The target is an ABM domain-containing protein.

Target sequence: MITVMNRIGVKPEFAAQFEESFRNRAGLVDGMPGFIRNEVLKPTKPGDPYIVLTYWQDEPSFRAWTESDEFKQGHARSGSLPHDAFTGRPVLEVHDVLLSSDN

Starting nanobody binder, numbered sequentially along the chain: DVQLVESGGGLVQPGGSLRLSCAASGFTLNDYFTGWFRQAPGKEREFIGAIQVFFIFPYYAVSEKGRFTISRDNSKNTLYLQMNSLRPEDTAVYYCAADEDTKGVYFRPEDFAYWGQGTLVTVSS

The two are predicted to dock like this:
Amino acid sequence: MITVMNRIGVKPEFAAQFEESFRNRAGLVDGMPGFIRNEVLKPTKPGDPYIVLTYWQDEPSFRAWTESDEFKQGHARSGSLPHDAFTGRPVLEVHDVLLSSDN
Amino acid sequence: DVQLVESGGGLVQPGGSLRLSCAASGFTLNDYFTGWFRQAPGKEREFIGAIQVFFIFPYYAVSEKGRFTISRDNSKNTLYLQMNSLRPEDTAVYYCAADEDTKGVYFRPEDFAYWGQGTLVTVSS
């Protein structure tokens, strides 16, 4: 099991538009082979990034998602924010889940 | 070694369209932050747009106003720039760029480690 974490700095004046873009993409990933969970995390402190955190069975499953028609639909040009909406380049990291525990 | 080779430039009339290609070798484009810049004579390199690592969500400069589309074909390890409604001010050398980004930097030329040699686009009647 892996996680894909995308850290995205968004300027305050674009925050609502950014959040709406994810509401319009809701559910597109849910049926993908190897998909486990998706969380869109809103920062609680000014200056912290949004985080899009997805859980996959393996990296090939995630890569297949990035090449799918569903992924392309969710990232259509008409829904894109301008680069000026961001405080910097988004940072994407892939991790193996080393240890997991529940409440 | 990492190499980026642009192609598809040429002479085109105002209002025309052109598709640029950037073939990558020595690395997988999908694993890099990749994008397009241009440089008009006597000007600094100008950001056009980029695609994030693993993602196909492009970031575009406000100045291009929706006329350009960036796409990637991972099976060919190739980045594309579709340019529509071309104007004489779009005349420039177009560069493809890539970076193995591990830090949150910005979209400036110095923020990209790898560059192609460029392809010339001339928009003239």
């Amino acid at each position: 099991m892996i996680t894909v974490m995308n850290r995205i700095g968004v300027k305050p004046e674009f925050a609502a538009q950014f959040e709406e873009s994810f509401r319009n993409r809701a559910g597109l990933v849910d049926g993908m082979p190897g998909f486990i969970r998706n969380e869109v995390l809103k920062p609680t402190k000014p200056g912290d990034p949004y985080i899009v955190l997805t859980y996959w069975q393996d990296e090939p499953s995630f890569r297949a998602w990035t090449e799918s028609d569903e992924f392309k639909q969710g990232h259509a040009r008409s829904g894109s924010l301008p680069h000026d909406a961001f405080t910097g380049r988004p940072v994407l990291e892939v991790h193996d889940v080393l240890l997991s525990s529940d409440n | 070694d990492v190499q980026l080779v642009e192609s598809g430039g040429g002479l085109v009339q105002p209002g025309g369209s052109l598709r640029l290609s950037c073939a990558a070798s020595g690395f997988t484009l999908n694993d890099y932050f990749t994008g397009w810049f241009r440089q008009a004579p006597g000007k600094e390199r100008e950001f056009i747009g980029a695609i994030q690592v693993f993602f196909i969500f492009p970031y575009y400069a406000v100045s291009e106003k929706g006329r350009f589309t960036i796409s990637r074909d991972n099976s060919k390890n190739t980045l594309y720039l579709q340019m529509n409604s071309l104007r004489p001010e779009d005349t420039a050398v177009y560069y493809c760029a890539a970076d193995e980004d591990t830090k949150g930097v910005y979209f400036r030329p110095e923020d990209f480690a790898y560059w192609g040699q460029g392809t010339l686009v001339t928009v003239s009647s």

All structures here are predicted, and every outcome is computed from them rather than measured.

## Step 1: Y106N

In the binder's CDR3 loop, Tyr106 rests against target Thr87 and Gly88 and makes a backbone hydrogen bond to target Arg89. What does Y106N do?

Result: The modelled interface holds steady, and the starting design remains the incumbent, the best so far. Asn106 keeps the hydrogen bond without the packing, so the ring seems dispensable.

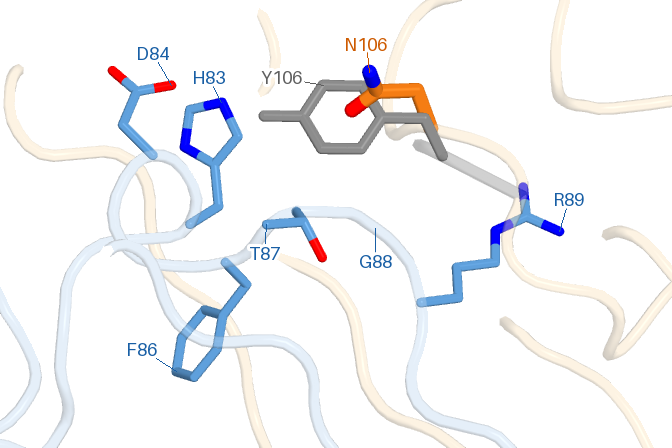
Y106N near target Thr87, Gly88 and Arg89, with the old side chain gray, the new one orange and target residues blue. Throughout, dashed lines are the polar contacts of just the one model drawn; a bond that most other predictions lack is treated as absent in the text.

## Step 2: I56E

Binder Ile56, in CDR2, lies against Phe71 and Lys72 of the target. How does I56E fare?

Result: The modelled interface deteriorates, and Ile56 stays. No reliable pose emerges, but placing a charge against the target's nonpolar Phe71 is probably costly, even with a lysine nearby.

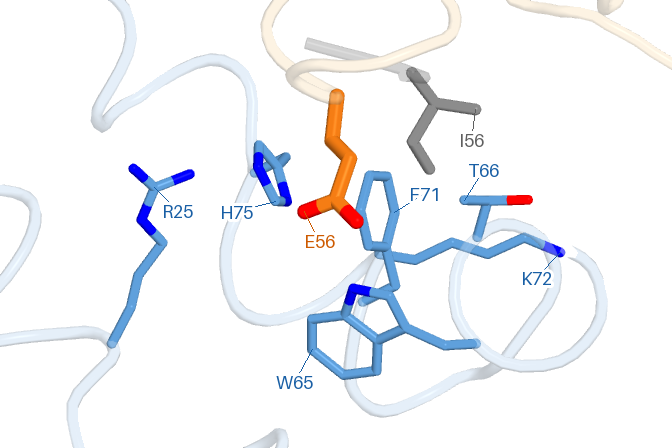
I56E laid onto the earlier pose, near target Phe71 and Lys72.

## Step 3: K103A

Lys103 in the binder's CDR3 only grazes target Val91. What follows from K103A?

Result: The mutation is dropped because the modelled interface deteriorates. The variant's placement is uncertain, and the original contact does not explain the loss.

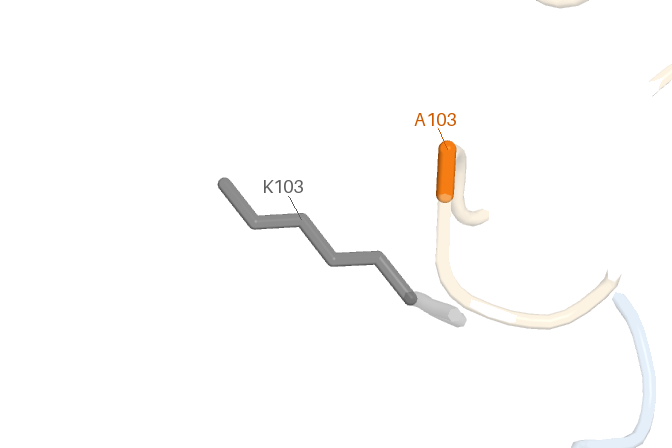
K103A laid onto the earlier pose, with no target residue close enough to draw.

## Step 4: F107T

Binder Phe107, also in CDR3, presses against target loop residues His83 and Arg89. What is the effect of F107T?

Result: The modelled interface deteriorates, so Phe107 is retained. The new contacts cannot be read reliably, but threonine is probably too small to span both partners.

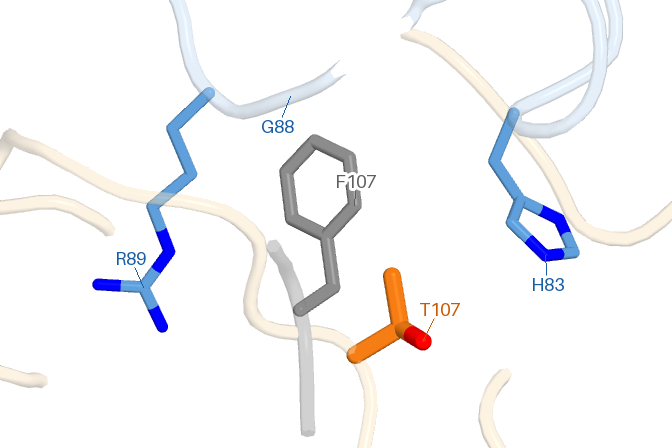
F107T beside target His83, Gly88 and Arg89.

## Step 5: Y106H

Binder Tyr106 still meets target Thr87, Gly88 and Arg89. What happens with the smaller ring of Y106H?

Result: The modelled interface is about as good as before, and the incumbent stands. His106 merely brushes target Arg89, while some CDR2 contacts rearrange. Again, little seems to depend on this tyrosine.

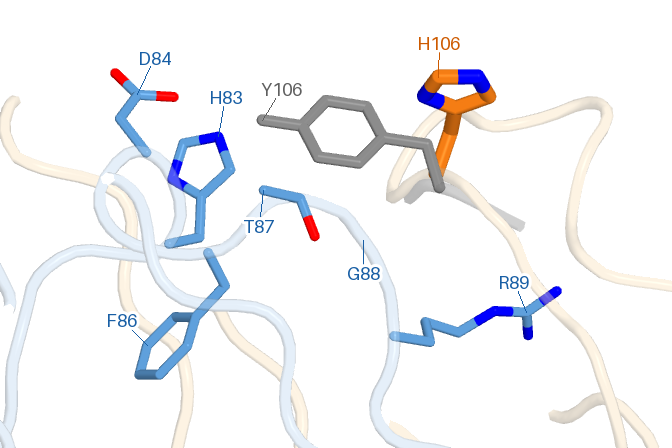
Y106H near target Thr87, Gly88 and Arg89.

## Step 6: F33L

In the binder's CDR1, Phe33 sits against target Arg89 and Pro90. How does F33L, which keeps the position nonpolar, compare?

Result: With leucine the modelled interface deteriorates, and Phe33 stays. There is no dependable pose, but a flat ring may fit against arginine and proline better than a branched chain does.

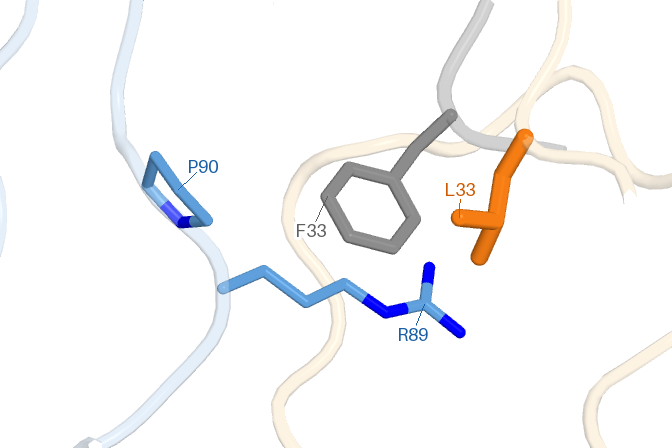
F33L beside target Arg89 and Pro90.

## Step 7: G104A

Binder Gly104, in CDR3, makes only glancing contact with target Val91. What does the added methyl group of G104A do?

Result: The modelled interface is no better or worse overall, leaving the incumbent in place. Ala104 skims target Arg89 and Val91, and some CDR2 contacts shift. The methyl apparently fits but adds little.

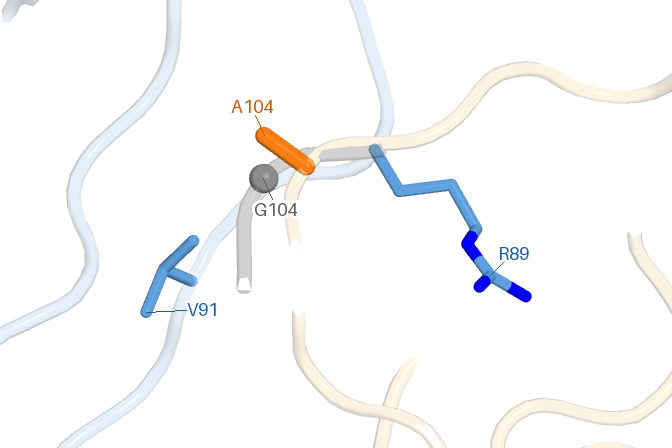
G104A near target Arg89 and Val91.

## Step 8: F54D

Phe54 of the binder's CDR2 nestles against target helix residues Phe62, Arg63 and Thr66 and strand residue Leu92. What comes of F54D?

Result: The modelled interface deteriorates, and the mutation is discarded. The variant cannot be placed with confidence. Aspartate likely suits this largely nonpolar patch poorly, despite the nearby arginine.

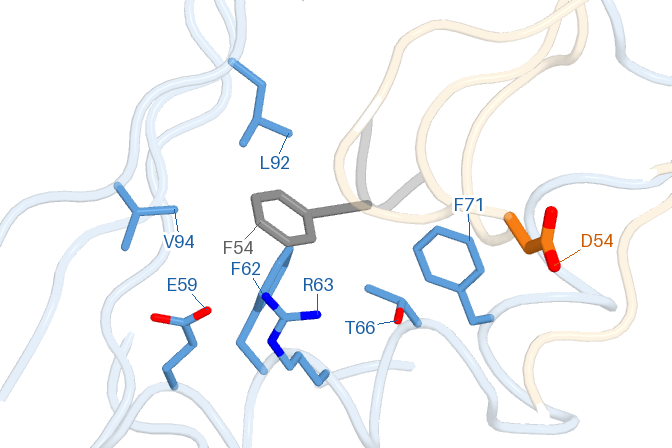
F54D laid onto the earlier pose, among target Phe62, Arg63, Thr66 and Leu92.

## Step 9: Y59V

Binder Tyr59, in CDR2, contacts target loop residues Phe86 and Pro90. How does Y59V fare?

Result: The modelled interface improves, and this variant becomes the incumbent. Val59 meets target His83 and Phe86. Binder Ile56 gives up target Lys72 for Phe62 and a backbone hydrogen bond to His75, while binder Phe57 moves from target His75 to Ile8. The smaller side chain may let CDR2 settle onto more nonpolar surface.

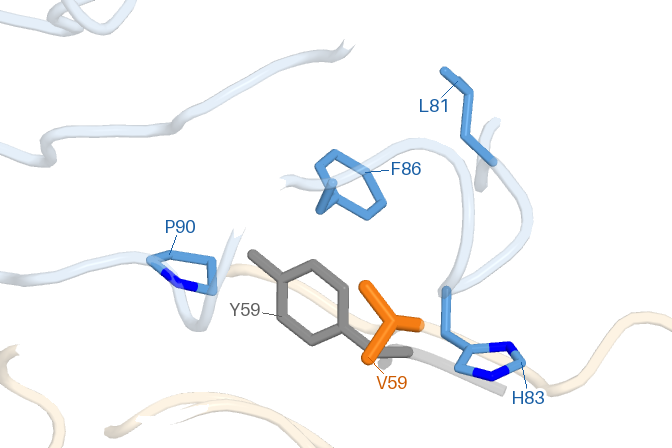
Y59V among target Leu81, His83, Phe86 and Pro90.

## Step 10: F33L

With Val59 in place, binder Phe33 still lies against target Arg89 and Pro90. What does F33L do in this setting?

Result: The modelled interface deteriorates sharply, and Phe33 is kept. The pose is again uncertain. Losses in both backgrounds suggest that hydrophobicity alone cannot replace the ring.

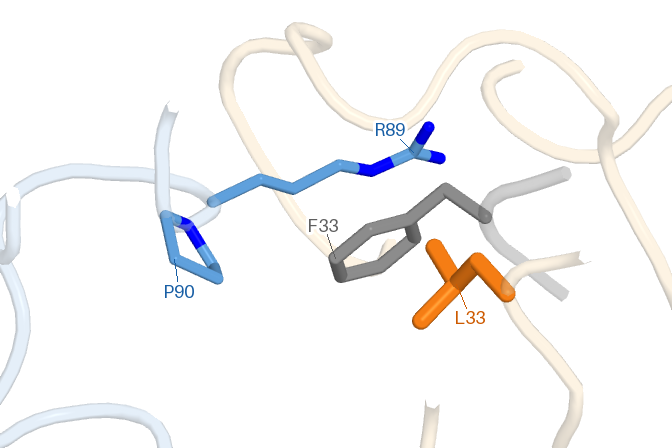
F33L with target Arg89 and Pro90.

## Step 11: Q52E

Binder Gln52, in CDR2, hydrogen-bonds to target Asn6 and to the backbone of target Pro90, against which it also rests. What follows from Q52E, similar in shape but charged?

Result: The incumbent stays, as the modelled interface deteriorates greatly. Glu52 loses these bonds and only grazes target Asn6, Pro90 and Leu92. A likely reason is that proline's backbone carbonyl needs a hydrogen-bond donor, which glutamine has and charged glutamate lacks.

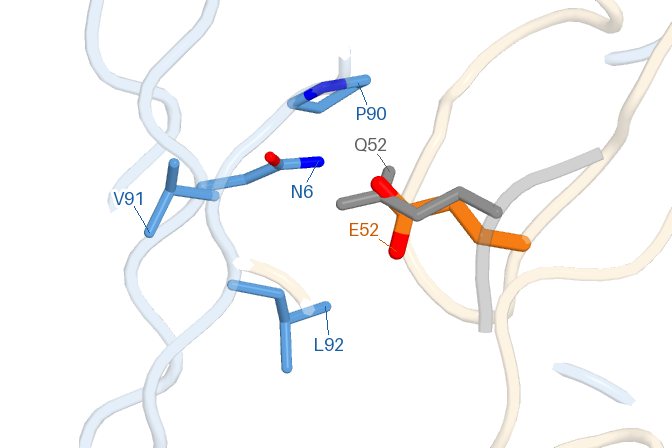
Q52E near target Asn6, Pro90 and Leu92.

## Step 12: N30V

Asn30 in the binder's CDR1 is just within reach of target Arg63. What is the effect of N30V?

Result: The modelled interface stays about level, and the mutation is not kept. Val30 touches target Arg63 just as lightly, suggesting a peripheral position, although binder Phe33 loses contact with target Pro90.

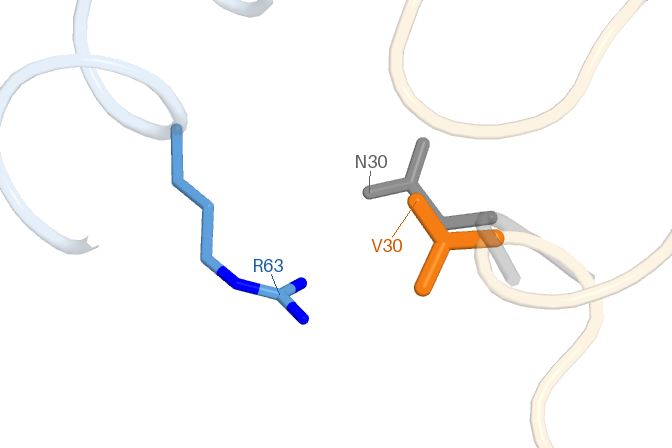
N30V beside target Arg63.

## Step 13: F112Q

In the incumbent, Phe112 of CDR3 leans on target Arg89. What happens with F112Q?

Result: The modelled interface deteriorates steeply, so Phe112 remains. No trustworthy pose shows why. The ring may support the shape of CDR3, a role that could matter more than its direct contact.

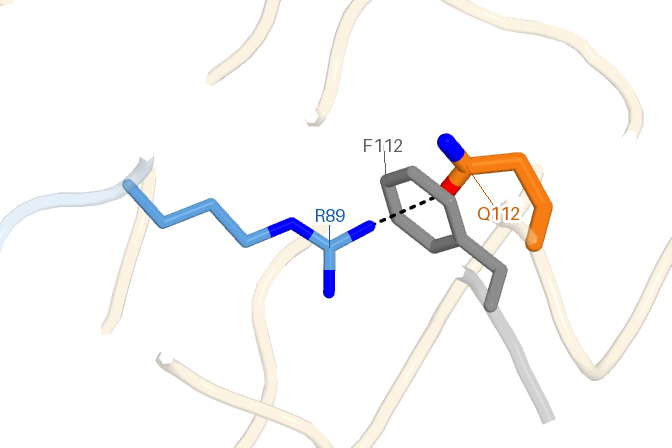
F112Q beside target Arg89.

## Step 14: V53R

Binder Val53, in CDR2, touches Leu92 on a target strand. How does the long, positive side chain of V53R compare?

Result: The modelled interface improves, and V53R joins Y59V in the incumbent. Arg53 still lies against target Leu92, plausibly through its nonpolar stem. Yet it approaches the like charge of target Arg63, and some CDR3 contacts with target Gly88 and Arg89 vanish, including that of binder Phe112. The contacts do not explain the gain.

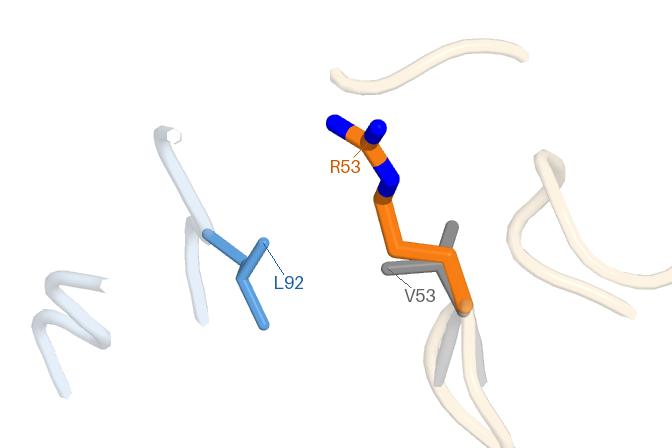
V53R beside target Leu92.

## Step 15: V105S

Binder Val105, in CDR3, rests on target Arg89, and their backbones share a hydrogen bond. What does V105S do?

Result: The modelled interface is essentially unchanged in quality, and Val105 stays. Ser105 loses the packing but keeps the backbone bond, which is probably the more useful interaction.

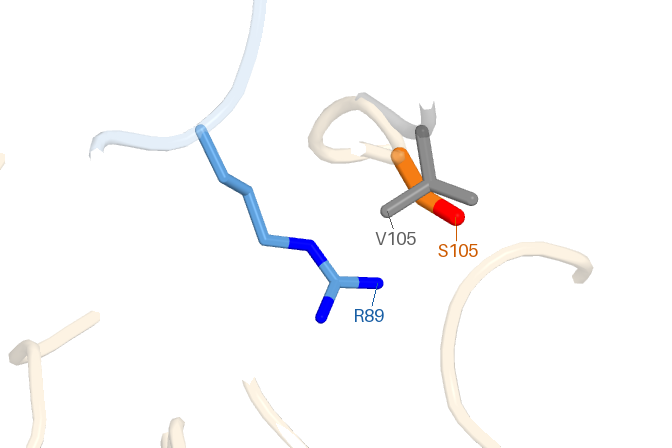
V105S beside target Arg89.

## Step 16: Q52E

Now next to Arg53, binder Gln52 keeps its bonds to target Asn6 and Pro90 and also contacts target Leu92. How does Q52E fare here?

Result: Once more the modelled interface deteriorates, and Gln52 is retained. Glu52 bonds to target Asn6 and the Leu92 backbone, while binder Arg53 loses its hold on that leucine. The bond to the target's Pro90 backbone is missing in both glutamate variants, supporting the idea that a donor matters.

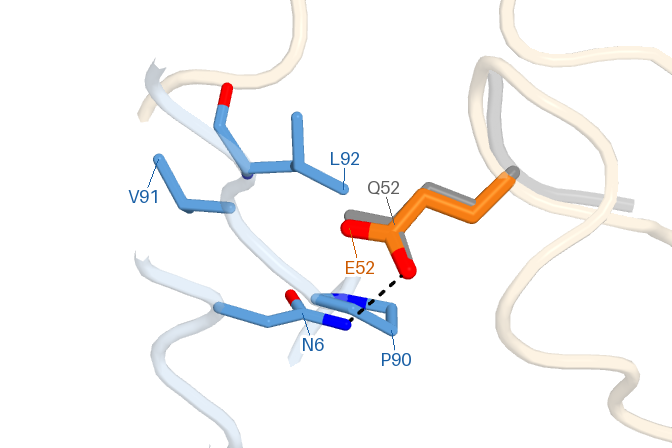
Q52E with target Asn6, Pro90, Val91 and Leu92.

## Step 17: F55G

Binder Phe55, in CDR2, lies against Phe71 on a target helix. What comes of removing its side chain with F55G?

Result: The modelled interface improves, making this variant the incumbent. Gly55 only brushes target Phe71 and His75, and binder Arg53 no longer sits close to target Arg63. Glycine's flexibility may let the loop relax and ease that repulsion.

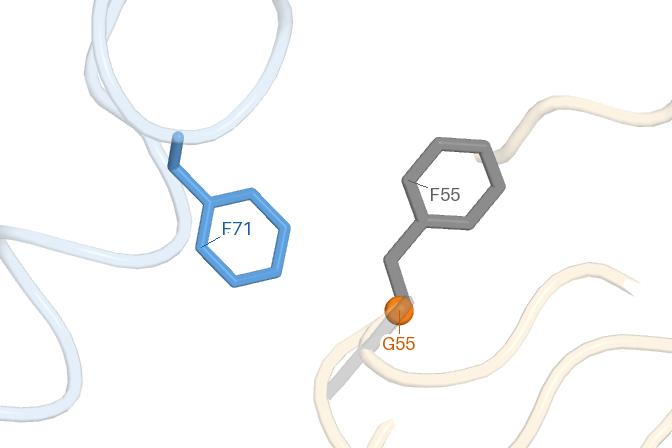
F55G beside target Phe71.

## What the predictions favor

The best design overall carries V53R/F55G/Y59V, and its confidently modelled interface ranks far above that of the start.

Final sequence: DVQLVESGGGLVQPGGSLRLSCAASGFTLNDYFTGWFRQAPGKEREFIGAIQRFGIFPVYAVSEKGRFTISRDNSKNTLYLQMNSLRPEDTAVYYCAADEDTKGVYFRPEDFAYWGQGTLVTVSS

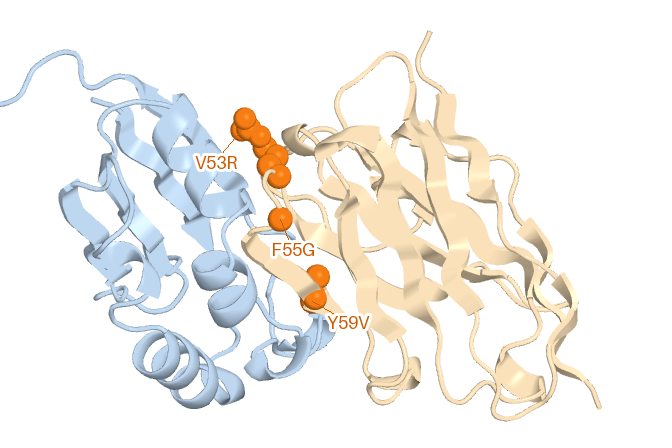
The final complex, with the target pale blue, the binder pale orange and side chains that differ from the start as orange spheres.

The predictions favor a binder that surrounds target Arg89 and its loop with aromatic side chains. Replacing binder Phe33, Phe107 or Phe112 is costly, though Phe112 may act indirectly. Binder Asp99 forms a salt bridge with that arginine, as binder Asp31 and Glu64 do with target Arg63 and Arg77, but no step tests these pairs.

In CDR2, the models prefer a hydrogen-bond donor, Gln52, facing the target's Pro90 backbone, and nonpolar Phe54 and Ile56 on the patch formed by target Phe62, Phe71 and Leu92. Bulk does not help everywhere: at binder positions 55 and 59, glycine and valine outrank the aromatic residues, while position 53 does better with arginine than with valine.

Binder positions 30, 104, 105 and 106 tolerate the mutations tried. The predictions argue against acidic residues at binder positions 52, 54 and 56, and against trimming Lys103 to alanine, however slight its contact looks.